Q: How does a small helical binder grip a surface where histidines and charged side chains lie among scattered hydrophobic groups? That is the problem posed by this site on a VOC domain-containing protein.

The target sequence is: MVTNVNHLHIKTADPGKTAQWFVKNLGAKIAAENRSGERVSFRLDLHGLALNVTDFIEGQKLGQHYGMEHLALDTDDIAGEVKRLKAAGARILEERQLPDGRHVCFFEGPEGVRLEVMEVLK

The starting 76-residue minibinder is: GMRRIAARLRAFSQTMLRVIDDKRLRRDIRDALREVRRYARRGDRREAREAAENALGVFWYAMPDLDPRYLRRLIQ

This is the structural model for those sequences.
Amino acid sequence: MVTNVNHLHIKTADPGKTAQWFVKNLGAKIAAENRSGERVSFRLDLHGLALNVTDFIEGQKLGQHYGMEHLALDTDDIAGEVKRLKAAGARILEERQLPDGRHVCFFEGPEGVRLEVMEVLK
Amino acid sequence: GMRRIAARLRAFSQTMLRVIDDKRLRRDIRDALREVRRYARRGDRREAREAAENALGVFWYAMPDLDPRYLRRLIQ
């Protein structure tokens, strides 16, 4: 079953500017800032909601888009969750295993909302 | 010690490199690991620790879905 909200992913051409906007205008706090050379990404805490704010998503074969890229949820039974979603007629977009060993599944909800279920880390 | 941490980071980086295609990102990952191993071999503990922290940042930048707790455990 789904057990928690993992994060909301925001893709942007300028993570620094976007993160600063959320901090300044909506009271977000920076939980992590990560760098690869001049490129940067952030995890924000927006009143308990984790926001990933990035300019790039590697390892995702599915096409990416700016803005609200996807909402990610934790599950304690990824195989059962994926089976149930397929039976409910949800369009499965991508299934993969992360380098930390967890499986994830991207799927489409109503209105084309992109969703991800993520295996909880054991 | 720092040599054990460097080995864990190297093993994890190889798992990441199996799924990363972006040439710039692959280079950044390899460079970060080279710095960790360089300082660890020299016995420069403070610098090796800082390089390890930087490597975690590079990993997480590359794949934001990675669990921060998992990443922290690599350098404990």
């Amino acid at each position: 079953m789904v057990t928690n909200v993992n994060h909301l992913h925001i893709k942007t051409a300028d993570p620094g500017k976007t993160a600063q906007w959320f901090v300044k205008n909506l009271g977000a706090k920076i939980a992590a800032e990560n760098r690869s050379g001049e490129r940067v990404s952030f995890r924000l805490d927006l009143h308990g909601l984790a926001l990933n704010v990035t300019d790039f998503i590697e390892g995702q074969k599915l096409g990416q888009h700016y803005g609200m890229e996807h909402l990610a949820l934790d599950t304690d039974d990824i195989a059962g969750e994926v089976k149930r979603l397929k039976a409910a007629g949800a369009r499965i977009l991508e299934e993969r295993q992360l380098p930390d060993g967890r499986h994830v599944c991207f799927f489409e909800g109503p209105e084309g909302v992109r969703l991800e279920v993520m295996e909880v880390l054991k | 010690g720092m040599r054990r941490i460097a080995a864990r980071l190297r093993a994890f980086s190889q798992t990441m490199l199996r799924v990363i295609d972006d040439k710039r990102l692959r280079r950044d990952i390899r460079d970060a690991l080279r710095e960790v191993r360089r300082y660890a071999r020299r016995g420069d503990r403070r610098e090796a620790r800082e390089a390890a922290e930087n490597a975690l940042g590079v990993f997480w930048y590359a794949m934001p879905d990675l669990d921060p707790r998992y990443l922290r455990r690599l350098i404990q």

A: It has to cover nonpolar surface while finding partners for the polar groups it takes away from water. Every structure and binding outcome here is a computed judgment of the interface, not a measurement.

Q: The first swap in the binder is L25I, in helix 2, where leucine rests against target F56 and E58. How is binding affected?

A: It isn't, really, by prediction, so L25 stays. Isoleucine keeps the F56 contact and loses E58, which suggests that touching E58 from here matters little.

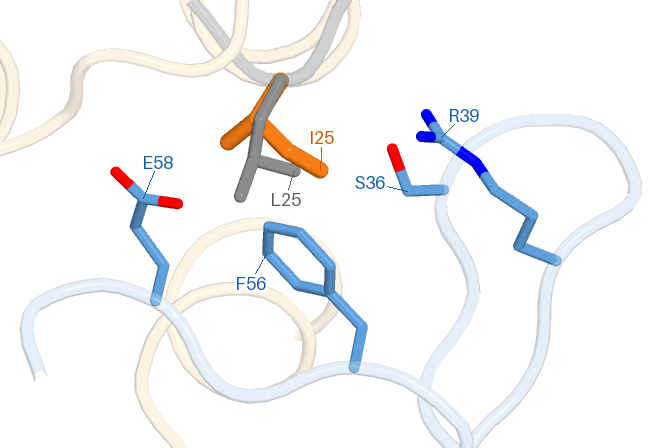
L25I near target F56 and E58, with the old side chain gray, the new one orange and target residues blue. Here and below, any dashes link polar atoms that lie close in one sampled model; some don't hold up in repeat predictions, and the text doesn't count them.

Q: Next come two loop swaps, I20V and M63E. I20 touches target E58, and M63 touches target P99. Is the pair an upgrade or a downgrade?

A: A predicted upgrade, and both carry forward. V20 has no steady target contact, while E63 forms a salt bridge with target R96 and lies against L98 and P99. Binder R24 also gains a salt bridge to target E58, and binder T15 a hydrogen bond to the P99 backbone. Better charge pairing is a plausible cause, but neither swap can take the credit alone.

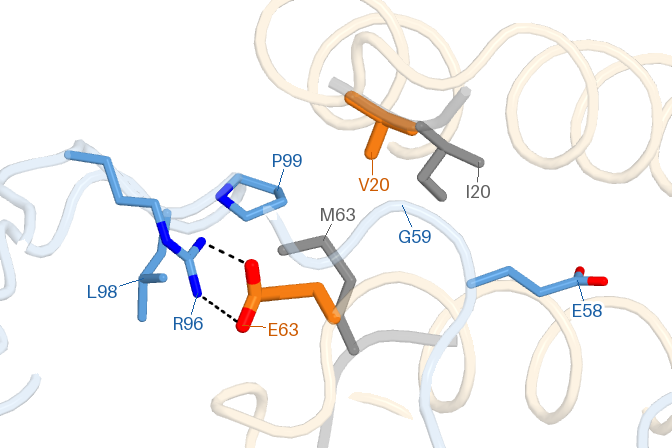
I20V and M63E with target E58, R96, L98 and P99.

Q: In what direction, if any, would E63W move binding, replacing that glutamate beside target R96, L98 and P99?

A: Sharply downward, in the prediction, so E63 stays. The variant has no reliable modelled placement. Tryptophan cannot form the salt bridge, and its rigid bulk may fit poorly where flexible methionine and glutamate are accommodated.

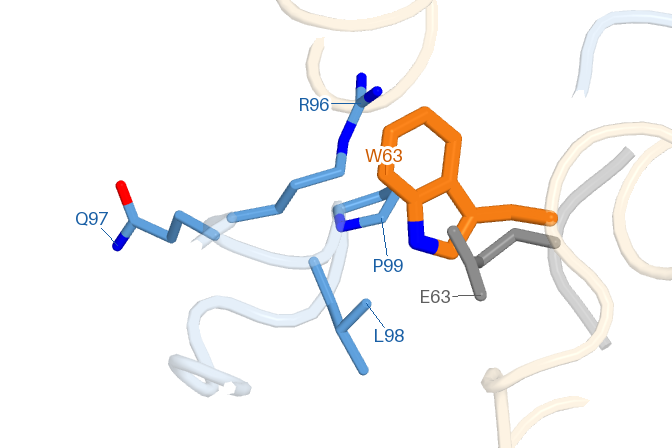
E63W with target R96, L98 and P99.

Q: Binder loop residue D65 pairs with target R96, touches L98 and M118, makes a backbone hydrogen bond to R102 and sits near the like charge of E116. Would D65E give me a better binder?

A: Yes, a better predicted binder, which becomes the best design so far. E65 gives up R96 and M118 but hydrogen-bonds to target H7 and H70 and touches F106, retaining L98 and R102. The extra methylene probably brings the carboxylate within reach of the histidines, although E116 remains close.

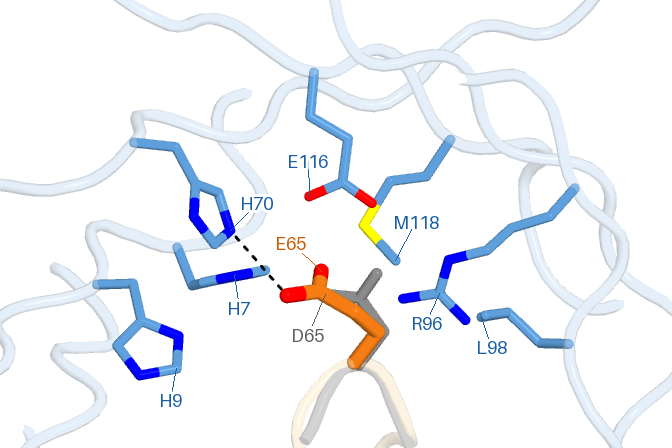
D65E with target H7, H70, R96 and E116.

Q: Does binding get worse or better with D22P plus E65N? Loop residue D22 currently touches target E58, and E65 holds those histidines.

A: Worse, the prediction says, and neither is kept. P22 touches target E58 and G59. N65 hydrogen-bonds to target E116 but misses both histidines. That fits a need for reach at position 65, though the proline may share the blame.

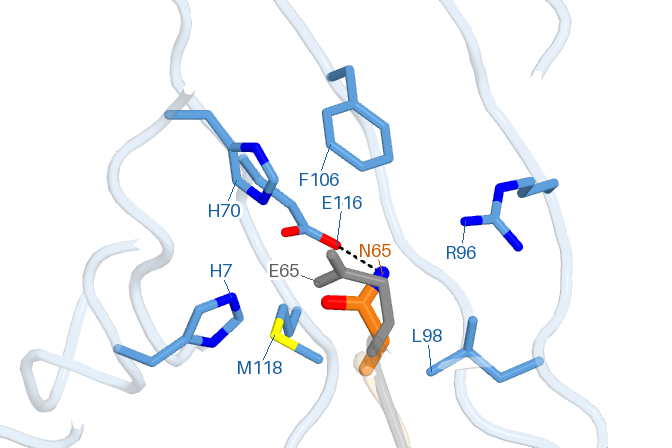
E65N with target H7, H70 and E116.

Q: Binder loop residue L66 nestles against target P99 and D100. Does L66F enhance binding?

A: No, it reduces predicted binding, so leucine stays. Phenylalanine touches the same residues, but the hydrogen bonds from binder T15 and E65 to target P99 and R102 disappear, as does binder Y61's contact with target S36. The larger ring may nudge its neighbours out of position.

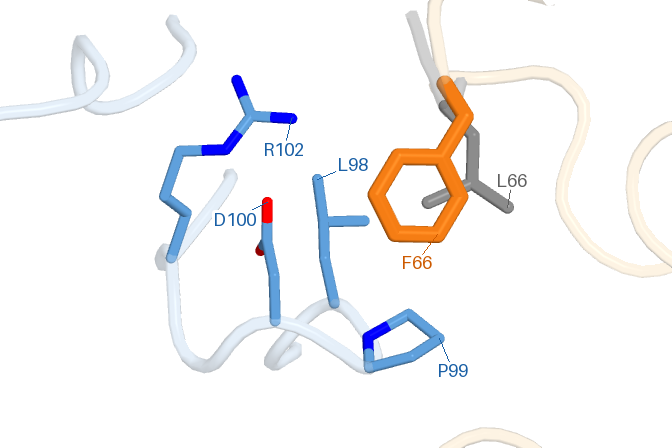
L66F with target P99, D100 and R102.

Q: G57, in binder helix 3, only grazes target N34 and R35. What does G57N do to binding?

A: Essentially nothing, as computed, and glycine remains. Asparagine contacts both residues, with backbone-mediated hydrogen bonds to each. Meanwhile binder W60 trades target S41 for A32, and binder Y61 and P64 lose target S36 and H9, respectively. The gains and losses may simply cancel.

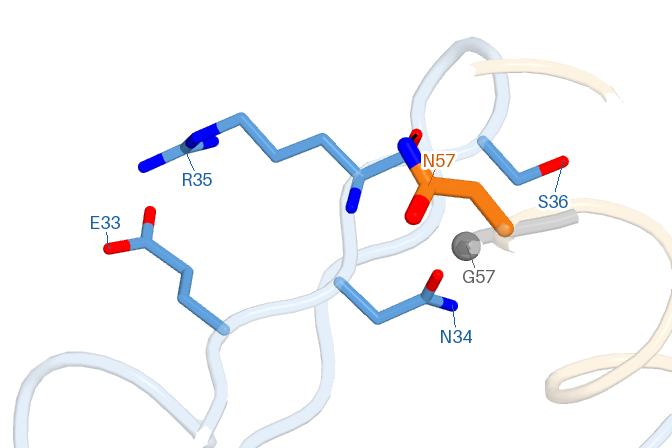
G57N with target N34, R35 and S36.

Q: And is G57M, at that same glycine near target N34 and R35, an upgrade or a downgrade?

A: A predicted downgrade, so it is dropped. Methionine touches both and makes a backbone hydrogen bond to N34, while binder Y61 again loses target S36. This polar patch may tolerate an amide more readily than a long nonpolar chain, but the contacts don't settle it.

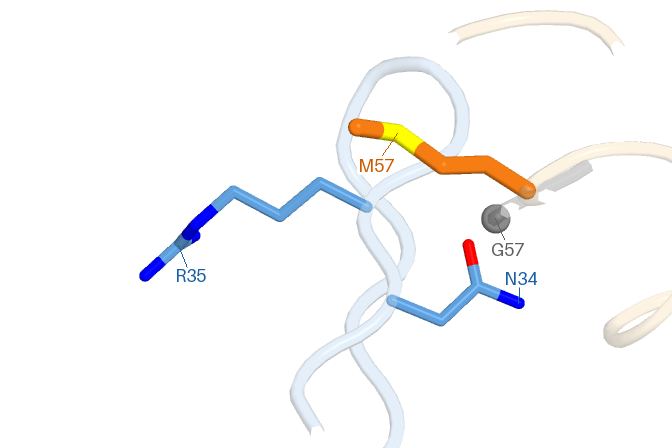
G57M with target N34 and R35.

Q: Back at E65, which bonds to target H7 and H70, which way would E65Q move binding?

A: Far downward, by prediction, and glutamate stays. Yet glutamine keeps the hydrogen bonds to both histidines and to target R102, losing F106 and removing the like charge near E116. Since the two side chains are so similar in size, the negative charge itself seems important.

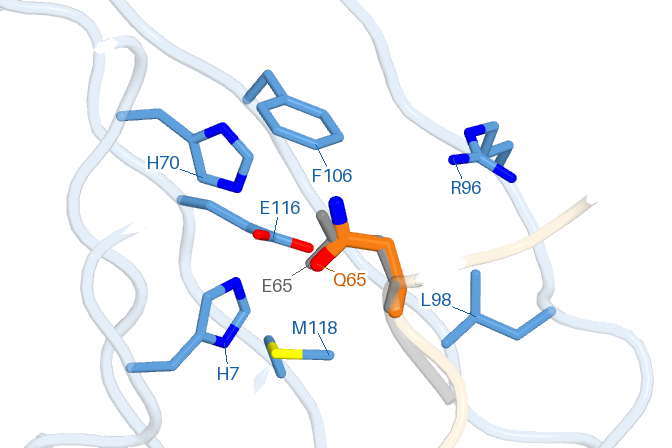
E65Q with target H7, H70, F106 and E116.

Q: Would ordering E65K, with lysine replacing the glutamate beside target H7, H70 and E116, give me a better binder?

A: No, a much worse one is expected, with no dependable binding arrangement, and it is set aside. Lysine might look like a partner for E116, but a long cation apparently cannot stand in for a carboxylate among these histidines and nearby arginines.

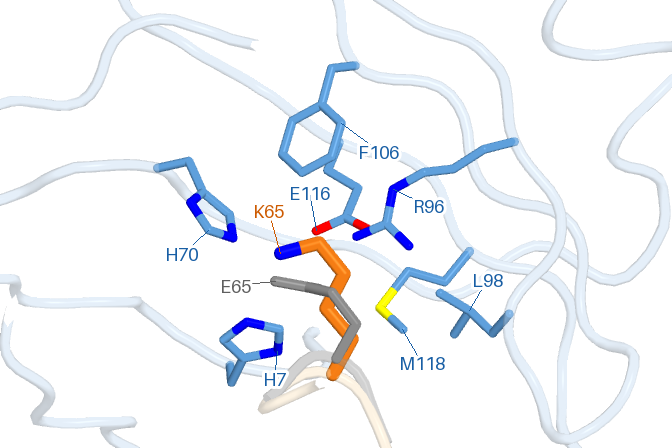
E65K with target H7, H70, R96 and E116.

Q: This round combines E65D and L66F, where E65 meets the target histidines and L66 meets target P99 and D100. Is binding better or worse?

A: Predicted to be worse, so neither is adopted. D65 returns to target R96 and M118 and leaves the histidines. F66 keeps leucine's partners, but binder F12 loses its contact with target P99 and binder T15 its hydrogen bond there. The result agrees with the separate comparisons favoring E65 and L66.

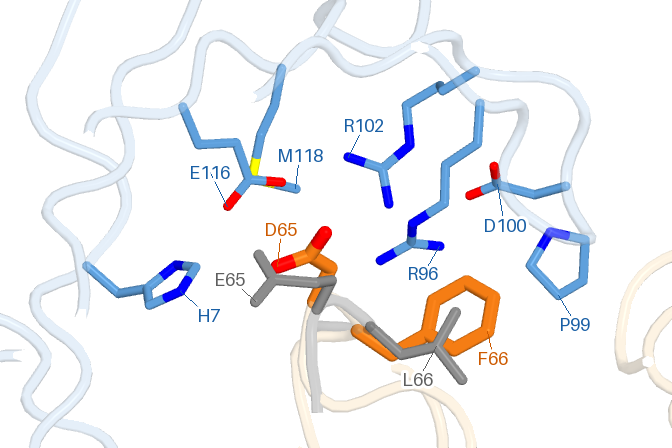
E65D and L66F with target H7, R96, P99 and D100.

Q: Besides reaching the histidines, E65 makes a backbone hydrogen bond to target R102. Does E65P enhance binding?

A: No, modelled binding falls steeply, and the swap is discarded. No trustworthy complex emerges. Proline removes the carboxylate and constrains the backbone, and either could upset this loop.

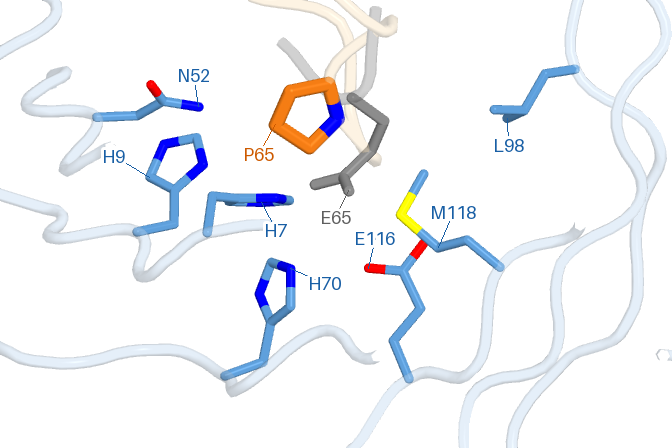
E65P with target H7, H9, H70 and E116.

Q: L56, in binder helix 3, just brushes target N34, while E63 pairs with target R96. How is binding affected by L56P with E63K?

A: Very negatively, in the prediction, so both are left behind. The binder cannot be placed with any certainty. Proline may disrupt the helix and lysine may repel R96, but this round cannot separate the two.

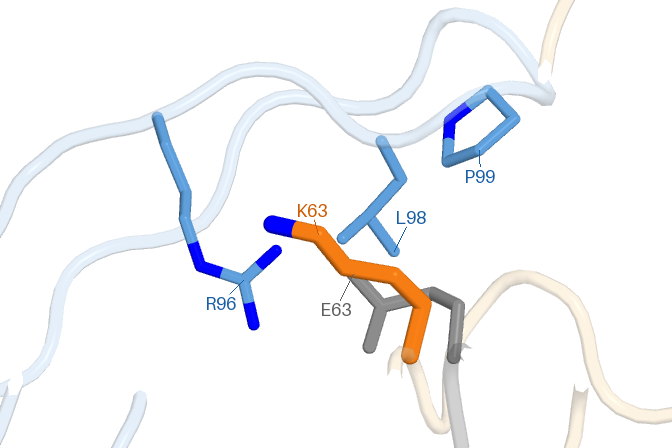
E63K laid onto the earlier design's pose, with target R96, L98 and P99.

Q: Binder loop residue P64 touches target H9 and I57 and makes a backbone hydrogen bond to N52, next to E65 on the histidines. Is P64V with E65Q a step up or down?

A: A large predicted step down, and neither is retained. The bound arrangement is too uncertain to read. E65Q alone already does great harm, so this says little about valine.

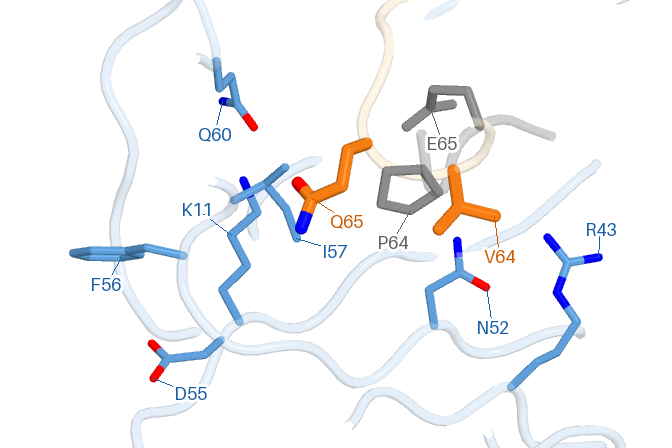
P64V and E65Q laid onto the earlier design's pose, with target R43, N52, F56 and I57.

Q: In what direction would L66E move binding, given leucine's place against target P99 and D100?

A: Strongly downward, as modelled, so L66 remains. Glutamate loses P99 and puts its negative charge beside D100. Repulsion and lost hydrophobic contact probably outweigh the contact that binder D67 gains with target L121.

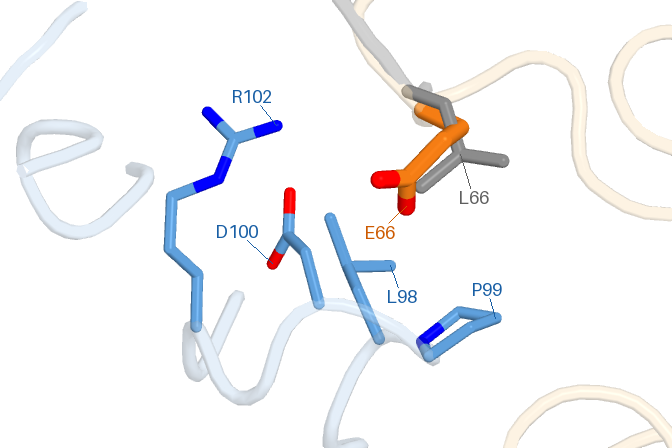
L66E with target P99, D100 and R102.

Q: Binder loop residue D67 has only glancing contact with target R43, R102 and L121. Would D67P give me a better binder?

A: No, a far worse one by prediction, and aspartate stays. The variant finds no convincing position on the target. Such light contacts don't explain the loss; proline may distort the loop or remove an aspartate that helps start helix 4.

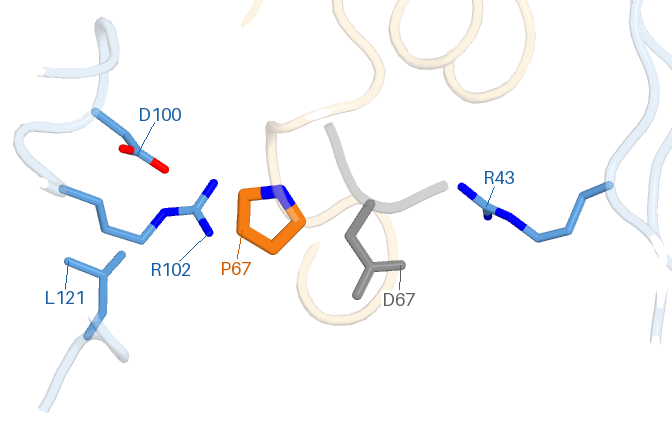
D67P with target R43, D100, R102 and L121.

Q: Binder W60, in helix 3, spreads across target N34, S41, F42, R43 and N52. Does W60Q enhance binding?

A: Yes, it enhances predicted binding and is kept. The glutamine touches only N34. Elsewhere, binder D67 gains a backbone hydrogen bond to target D100 and contact with L121, and binder R73 bonds to the backbone of target K122. Binder T15 and P64 lose their hydrogen bonds, and E63 slips off target P99. Removing the bulky ring may let the binder settle differently, though the contacts alone don't establish why that helps.

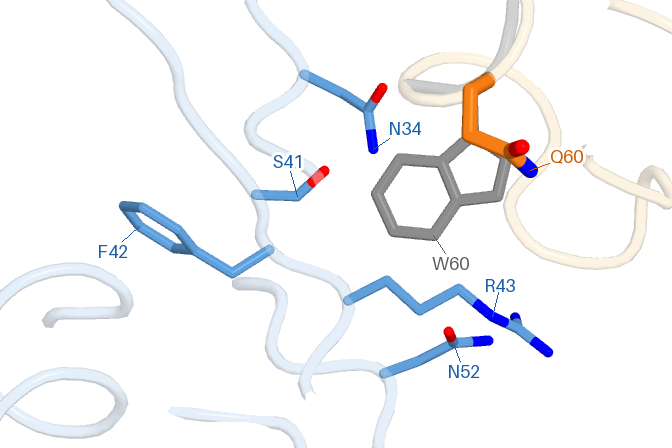
W60Q with target N34, S41, F42, R43 and N52.

Q: Which design comes out best overall?

A: The one carrying I20V, W60Q, M63E and D65E. Its predicted binding is far better than the starting design's, and its interface is modelled with confidence.

Its sequence is: GMRRIAARLRAFSQTMLRVVDDKRLRRDIRDALREVRRYARRGDRREAREAAENALGVFQYAEPELDPRYLRRLIQ

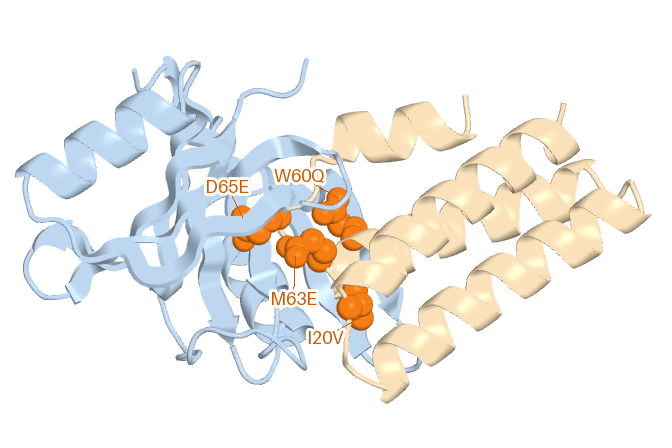
The whole final complex, with the target pale blue, the binder pale orange and side chains that differ from the start as orange spheres.

Q: What does this target want from a binder, then?

A: The predictions put most weight on the binder loop from 63 to 67. They favor glutamate at 65, apparently for both its charge and its reach to target H7 and H70. Glutamate at 63 suits target R96, although its benefit is seen only together with I20V. At 66 they favor leucine, a moderately sized hydrophobic group against target P99 and D100, and at 60 glutamine over tryptophan, despite its smaller footprint.

Around that loop, binder F12, T15, M16 and V19 gather on target P99, binder D28 pairs with target R39, and binder Y61 lies across target S36 and R39 through S41. Binder Y70 and R73 cover target L121. These are modelled contacts that no swap tests.

The predictions disfavor shortening, neutralizing or reversing the acid at 65, large aromatics at 63 or 66, an acid at 66, methionine at 57, and proline at 65 or 67. Added contacts at 57 bring no predicted gain, so a swap is best judged by how the whole interface responds.